# Fitting a nanobody to a helical site on a MATH domain-containing protein

A helical surface that mixes small hydrophobic side chains with polar and acidic ones poses a chemical problem: a binder must cover the greasy parts without stranding the polar groups it buries. Here the surface belonged to a MATH domain-containing protein from Brassicaceae, and the binder was a nanobody. All structures and mutation effects were computed, not measured.

Target sequence: MGLEFRAKNQHLRTACMNVLLSLIETLCQSPQELSEEDLVEADNALAYMKDAGFKVDWLKKKLEEVK

Starting nanobody: QVQLVESGGGLVQAGGSLRLSCAASGNISSLHVMGWYRQTPGSQRELVATIAALGGRYAGNTNYVDSVKGRFTISGDNAKNTVYLQMSSLKPEDTAVYYCNLFQFGRYDGAAEDYWGQGTQVTVSS

Numbering is sequential along each chain, with no antibody scheme applied. Each variant was built on, and compared with, the best design so far, called the reference. Mutated residues always belong to the binder.

## L54I

In the presence of L54I, predicted binding appeared unaffected, and the reference stood. In CDR2, leucine had rested on target L23, T26 and L34, whereas isoleucine lay against S22 and L23. The patch apparently accepted either hydrophobic shape.

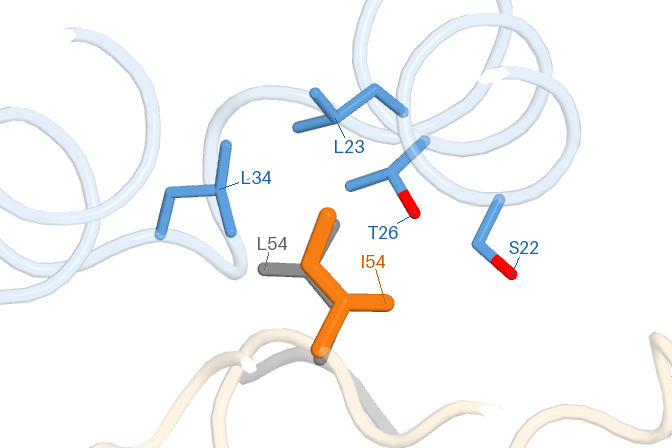
L54I beside target S22, L23, T26 and L34, with the old side chain gray, the new one orange and target residues blue. These views use one predicted model apiece and draw its polar contacts as dashes; the text follows the consensus of the predictions, so the two can differ.

## F103L + A111G

The binder was altered in CDR3 by F103L + A111G. Its predicted grip tightened, making this the reference. Leucine kept phenylalanine's contacts with target L12 and A15 and added H11, while G111 only grazed target Y48. A better fit at 103 or a more flexible loop could be responsible.

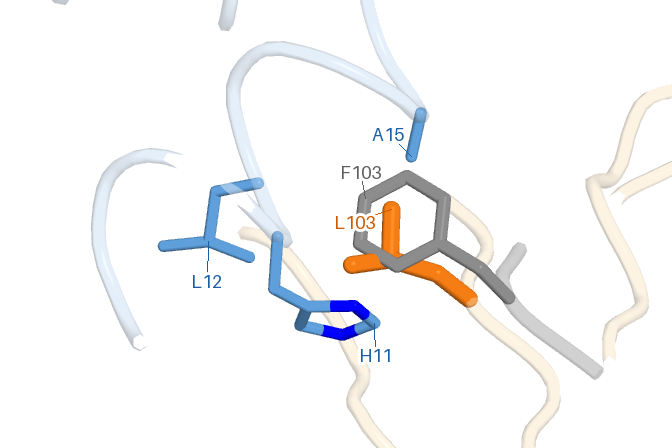
F103L beside target H11, L12 and A15.

## L103V

Introduced alone, L103V improved the predicted affinity and was carried forward. Valine held target L12 and A15 but released H11. Binder D114 settled against both H11 and L12, although binder Y37 and N101 lost their hydrogen bonds to H11. A compact side chain probably let the surfaces nest more closely.

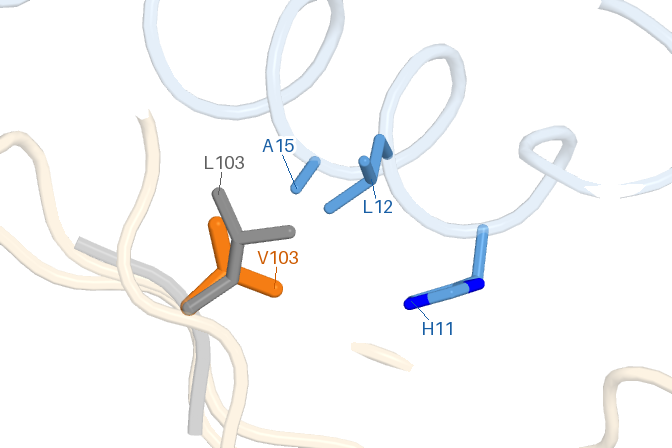
L103V beside target H11, L12 and A15.

## S30V + G110Y + A112V

Together, S30V + G110Y + A112V were a predicted improvement and became the reference. In CDR1, valine traded serine's side-chain hydrogen bonds to target D38 and E41 for packing against E37 and D38, keeping the backbone bond to E41.

In CDR3, Y110 met target A47 and hydrogen-bonded to D51, which glycine had not reached. V112 added target L12 to alanine's contact with Y48. Greater surface coverage may explain the gain, though no single mutation can be credited.

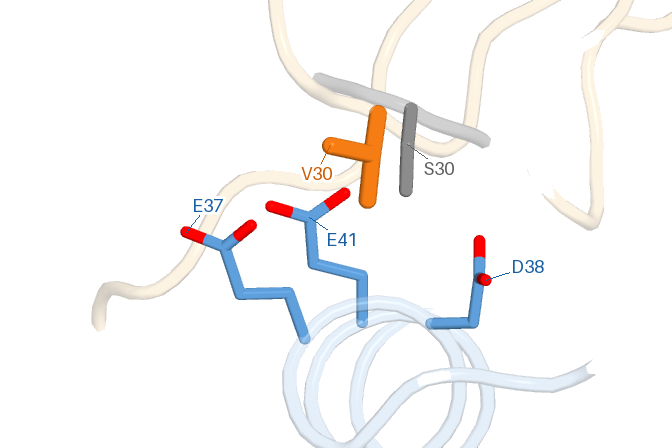
S30V beside target E37, D38 and E41.

## V30T + L54Y

With V30T + L54Y swapped in, the nanobody ended up a weaker predicted binder, and both were dropped. Threonine restored hydrogen bonds to target D38 and E41. Tyrosine exchanged target S22 for T26 and bonded to the D38 backbone, while binder G55 lost its own bond to D38. The larger ring may have displaced CDR2.

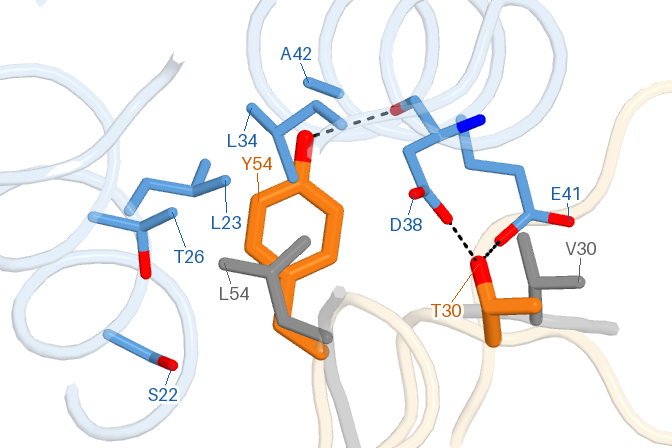
L54Y and V30T beside target S22, L23, T26, L34, D38 and E41.

## V30N + Y110K

With V30N + Y110K present, computed binding appeared unchanged, so the reference remained. Asparagine replaced valine's packing with a hydrogen bond to target D38 and retained the backbone bond to E41. Lysine gave up target A47 and D51, merely brushing N44 and Y48. Neither replaced side chain seemed indispensable.

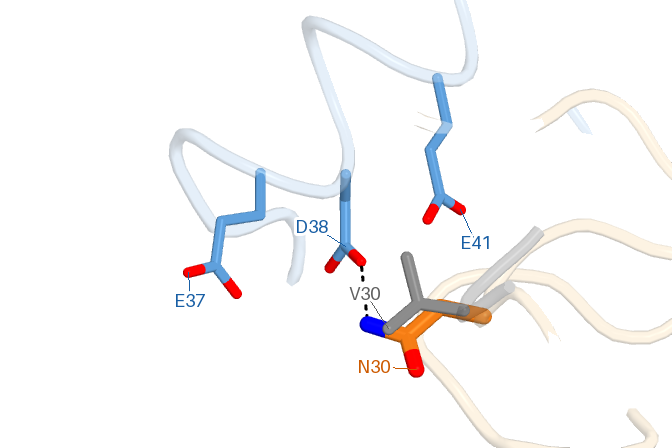
V30N beside target E37, D38 and E41.

## A52L + F105Y

A52L + F105Y greatly loosened the predicted grip and were discarded. No reliable complex emerged, so the cause is uncertain. In the reference, A52 in CDR2 skimmed target N18 and S22, while F105 in CDR3 lay among target C16, V19, A45 and Y48. Leucine may have crowded the helix, or tyrosine's hydroxyl may have been costly to bury.

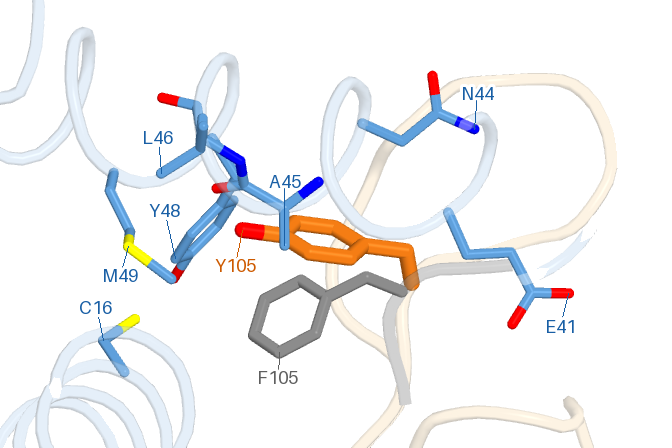
F105Y laid onto the earlier design's pose, near target C16, A45, Y48 and M49.

## I51W + F105Y

Introduced together, I51W + F105Y severely compromised predicted affinity and were not kept. The binder adopted a different pose, in which CDR2 position 51 lost its faint contact with target N18. Y105 left target V19 and A45, lying instead against target L12, C16, Y48 and A52. Two large setbacks sharing F105Y cast suspicion on the hydroxyl, although it was never tested alone.

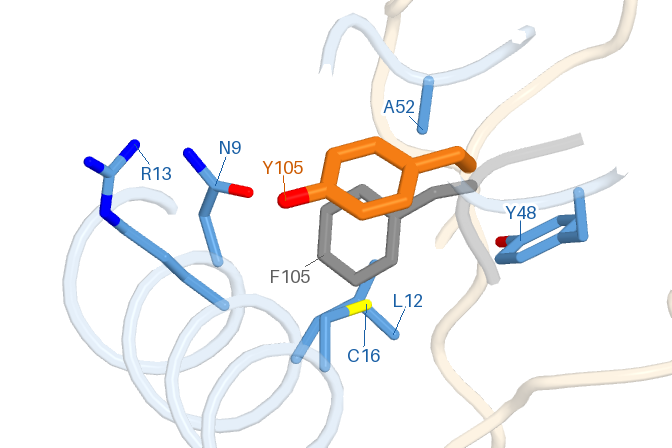
F105Y with the old binder laid onto the new pose, near target L12, C16, Y48 and A52.

## D109S

D109S was a neutral change for predicted binding and was not adopted. Neither residue at this CDR3 position touched the target consistently, which fits the result. Binder F105 lost contact with target C16 at no evident cost.

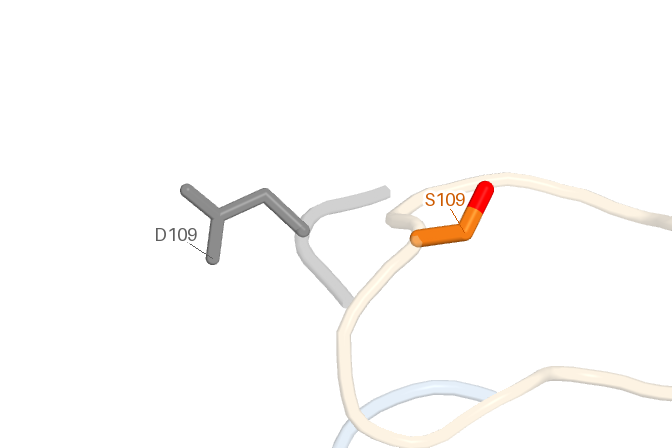
D109S with the old binder laid onto the new pose and no target residue close enough to draw.

## Q104D + D109S

Swapping in Q104D + D109S gave a stronger predicted binder and a new reference. S109 now rested on target N44 and formed a backbone-to-backbone hydrogen bond with Y48, while binder F105 gained target A15. Since D109S alone had been neutral, Q104D appeared to make the difference. Position 104 had no lasting target contact before or after, so it may have acted by reshaping CDR3.

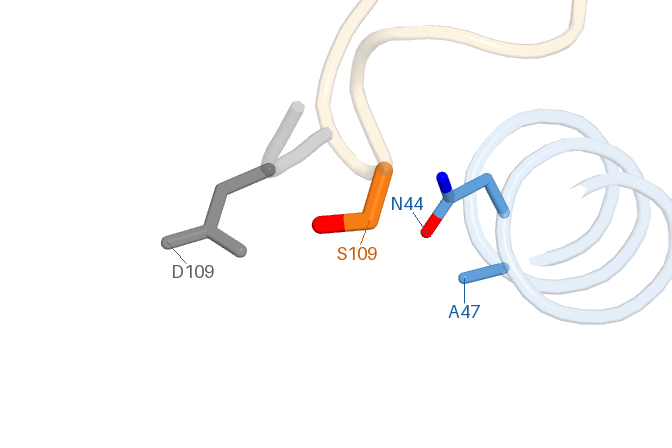
D109S with the old binder laid onto the new pose, near target N44 and A47.

## V30L + L31T + G55N

In the presence of V30L + L31T + G55N, predicted binding appeared sharply diminished, and the reference stood. CDR1 positions 30 and 31 both lost their backbone bonds to target E41, and threonine no longer reached target V19. N55 lacked glycine's backbone bond to target D38. Losing these anchors on the acidic stretch plausibly outweighed new hydrogen bonds elsewhere.

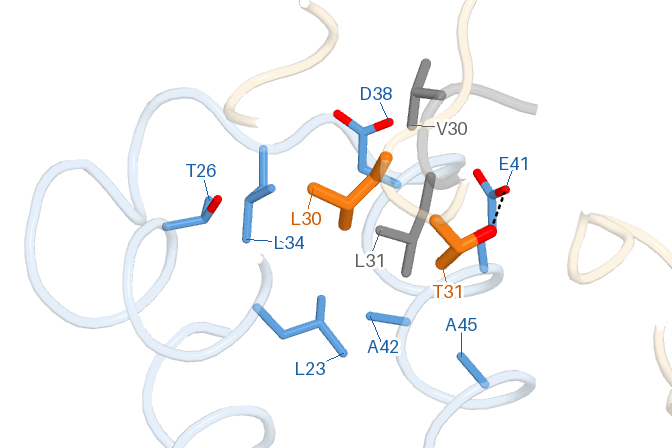
V30L and L31T with the old binder laid onto the new pose, near target L23, D38, E41 and A45.

## V33A + R57T + N101T

The binder was next altered by V33A + R57T + N101T. Its predicted grip loosened drastically, and the variant was set aside with no trustworthy pose. V33 in CDR1 had covered target A15 and N18, R57 in CDR2 had formed a salt bridge with target E33, and N101 in CDR3 had grazed target H11. Lost packing and lost charge pairing are both possible causes.

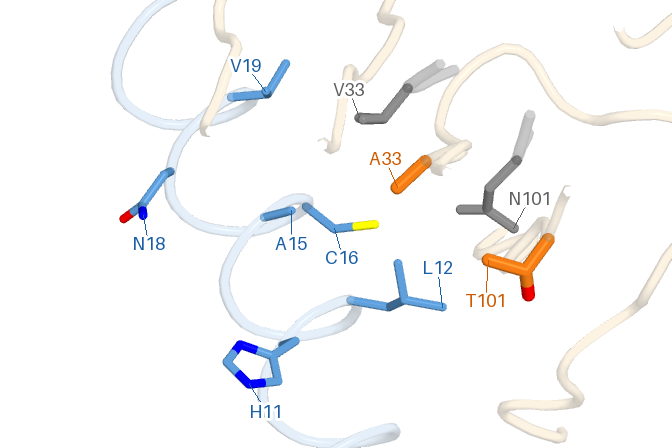
V33A and N101T near target H11, A15 and N18.

## L31K + Y110W

L31K + Y110W gave a far poorer predicted affinity and were rejected. No dependable pose was found. L31 had lain against target V19 and E41, whereas Y110 by now only brushed target Y48. A charge beside V19 is the likelier culprit, despite the nearby glutamate, but this remains an inference.

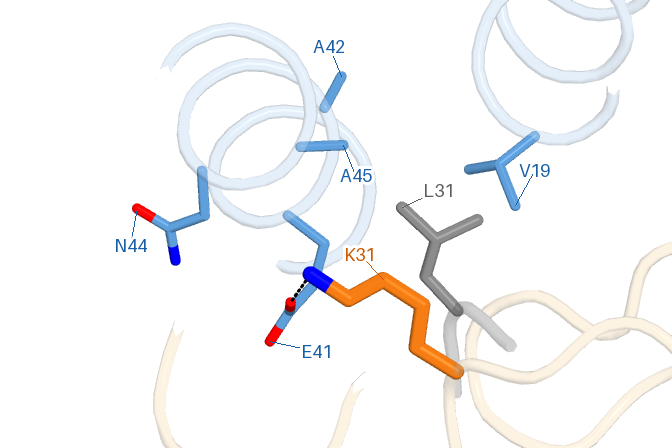
L31K near target V19, E41, A42 and A45.

## A52L + G111W

A52L + G111W were a setback for predicted binding and were left behind. Leucine extended alanine's contact with target N18 to V19 and S22, but binder V33 lost N18 and binder G55 lost its bond to target D38. Tryptophan, like glycine, hardly touched target Y48. Extra bulk at 52 may have pushed its neighbours away.

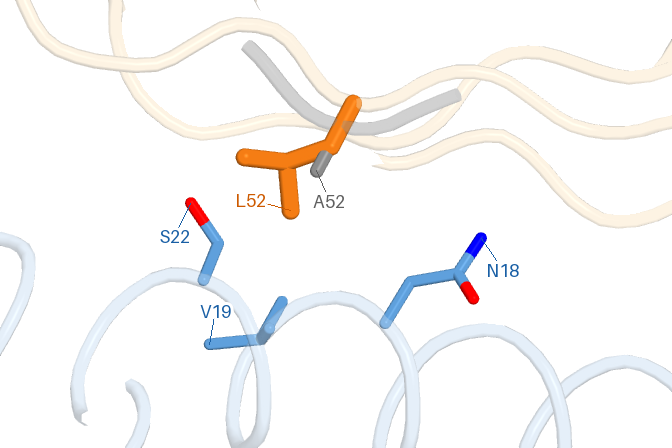
A52L beside target N18, V19 and S22.

## T50A

With T50A swapped in, the nanobody became a much weaker predicted binder, so threonine stayed. Its CDR2 hydroxyl had hydrogen-bonded to target N18, whereas alanine only skimmed target V19. This single mutation suggests that the amide of N18 needs a polar partner here.

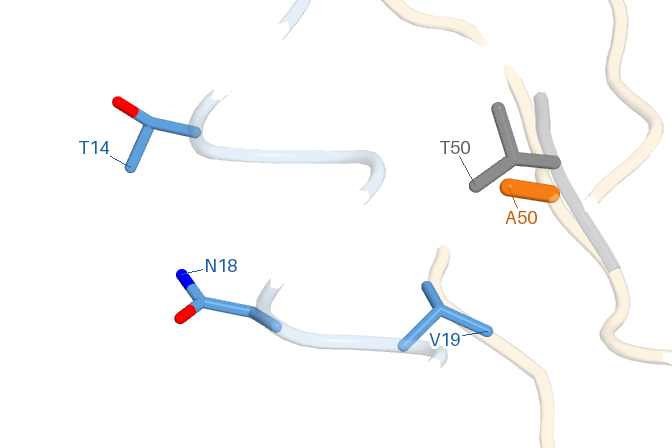
T50A beside target T14, N18 and V19.

## V33F + G55S + V103W

With V33F + G55S + V103W present, computed binding appeared greatly reduced, and the reference remained. F33 added target T14, W103 added target K8 and H11, and S55 still bonded to target D38. However, binder V30, L54 and S109 lost packing against target D38, S22 and N44, respectively. Large rings over the small target A15 may have propped the interface open.

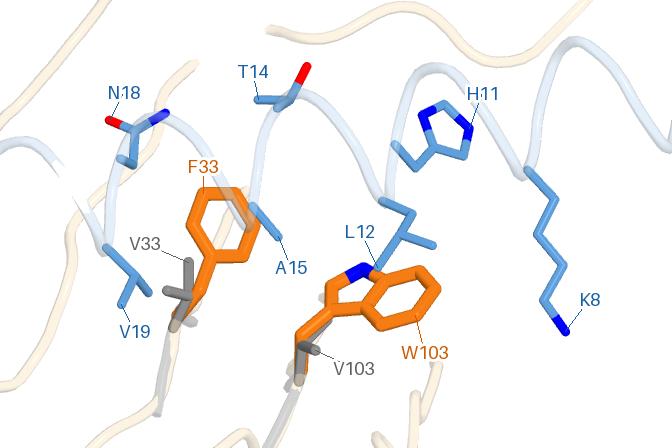
V103W and V33F beside target K8, H11, L12, T14, A15 and N18.

## L31M + A52N

L31M + A52N loosened the predicted grip considerably and were not retained. Methionine preserved leucine's contacts and added target A42. Asparagine kept alanine's contact with target N18 and hydrogen-bonded to its backbone and to S22, while binder V33 again lost N18. Crowding at 52 would fit all the variants tried there, though each carried a second mutation.

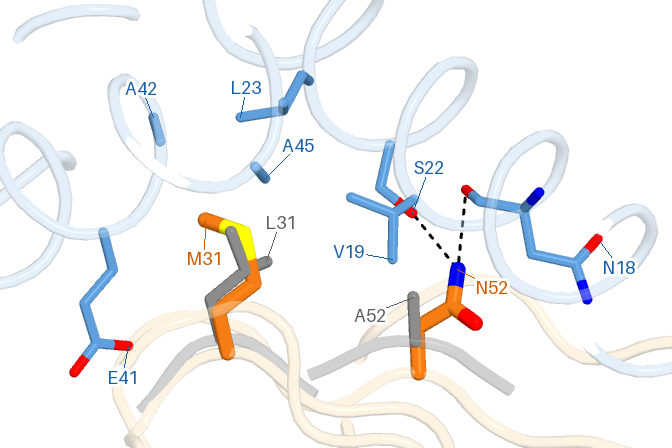
L31M and A52N beside target N18, V19, S22, E41 and A42.

## The resulting design

The best design was the reference reached with Q104D + D109S. Relative to the start, it carried S30V + F103V + Q104D + D109S + G110Y + A111G + A112V. Its predicted binding was far better, and its interface was modelled with confidence.

Final nanobody: QVQLVESGGGLVQAGGSLRLSCAASGNISVLHVMGWYRQTPGSQRELVATIAALGGRYAGNTNYVDSVKGRFTISGDNAKNTVYLQMSSLKPEDTAVYYCNLVDFGRYSYGVEDYWGQGTQVTVSS

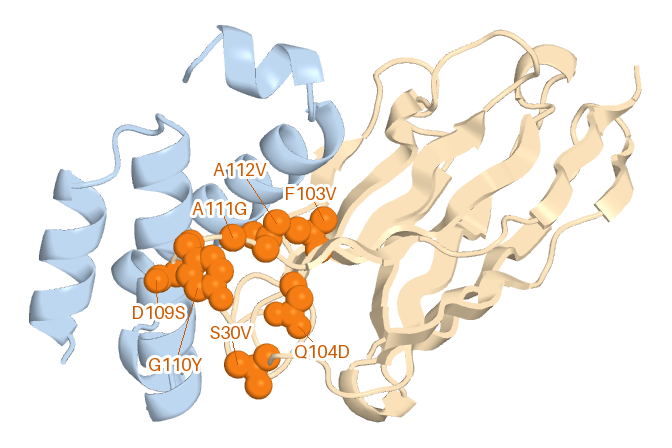
The final complex, with the target pale blue, the binder pale orange and side chains differing from the start as orange spheres.

## What this target wants from a binder

The predictions favored close-fitting hydrophobic side chains: binder V103 over target L12 and A15, V33 over A15 and N18, L31 against V19, and F105 among C16, V19, A45 and Y48. Binder V112 bridged target L12 and Y48, and position 54 accepted leucine or isoleucine near target L23. Single mutations supported only the choices at 103 and 54.

Among polar contacts, the bond from binder T50 to target N18 had the clearest support. The favored design also kept backbone bonds from binder 30 and 31 to target E41 and from G55 to D38, with binder R57 paired to target E33 and D114 to H11. In CDR3, D104 and S109 were favored together, while positions 30 and 110 allowed some variation.

The predictions argued against removing the T50 hydroxyl and, less directly, against enlarging A52, placing large rings at 33 and 103, or adding polar groups at 31 and 105. Extra contacts were no guarantee of better predicted binding, particularly when existing ones were displaced.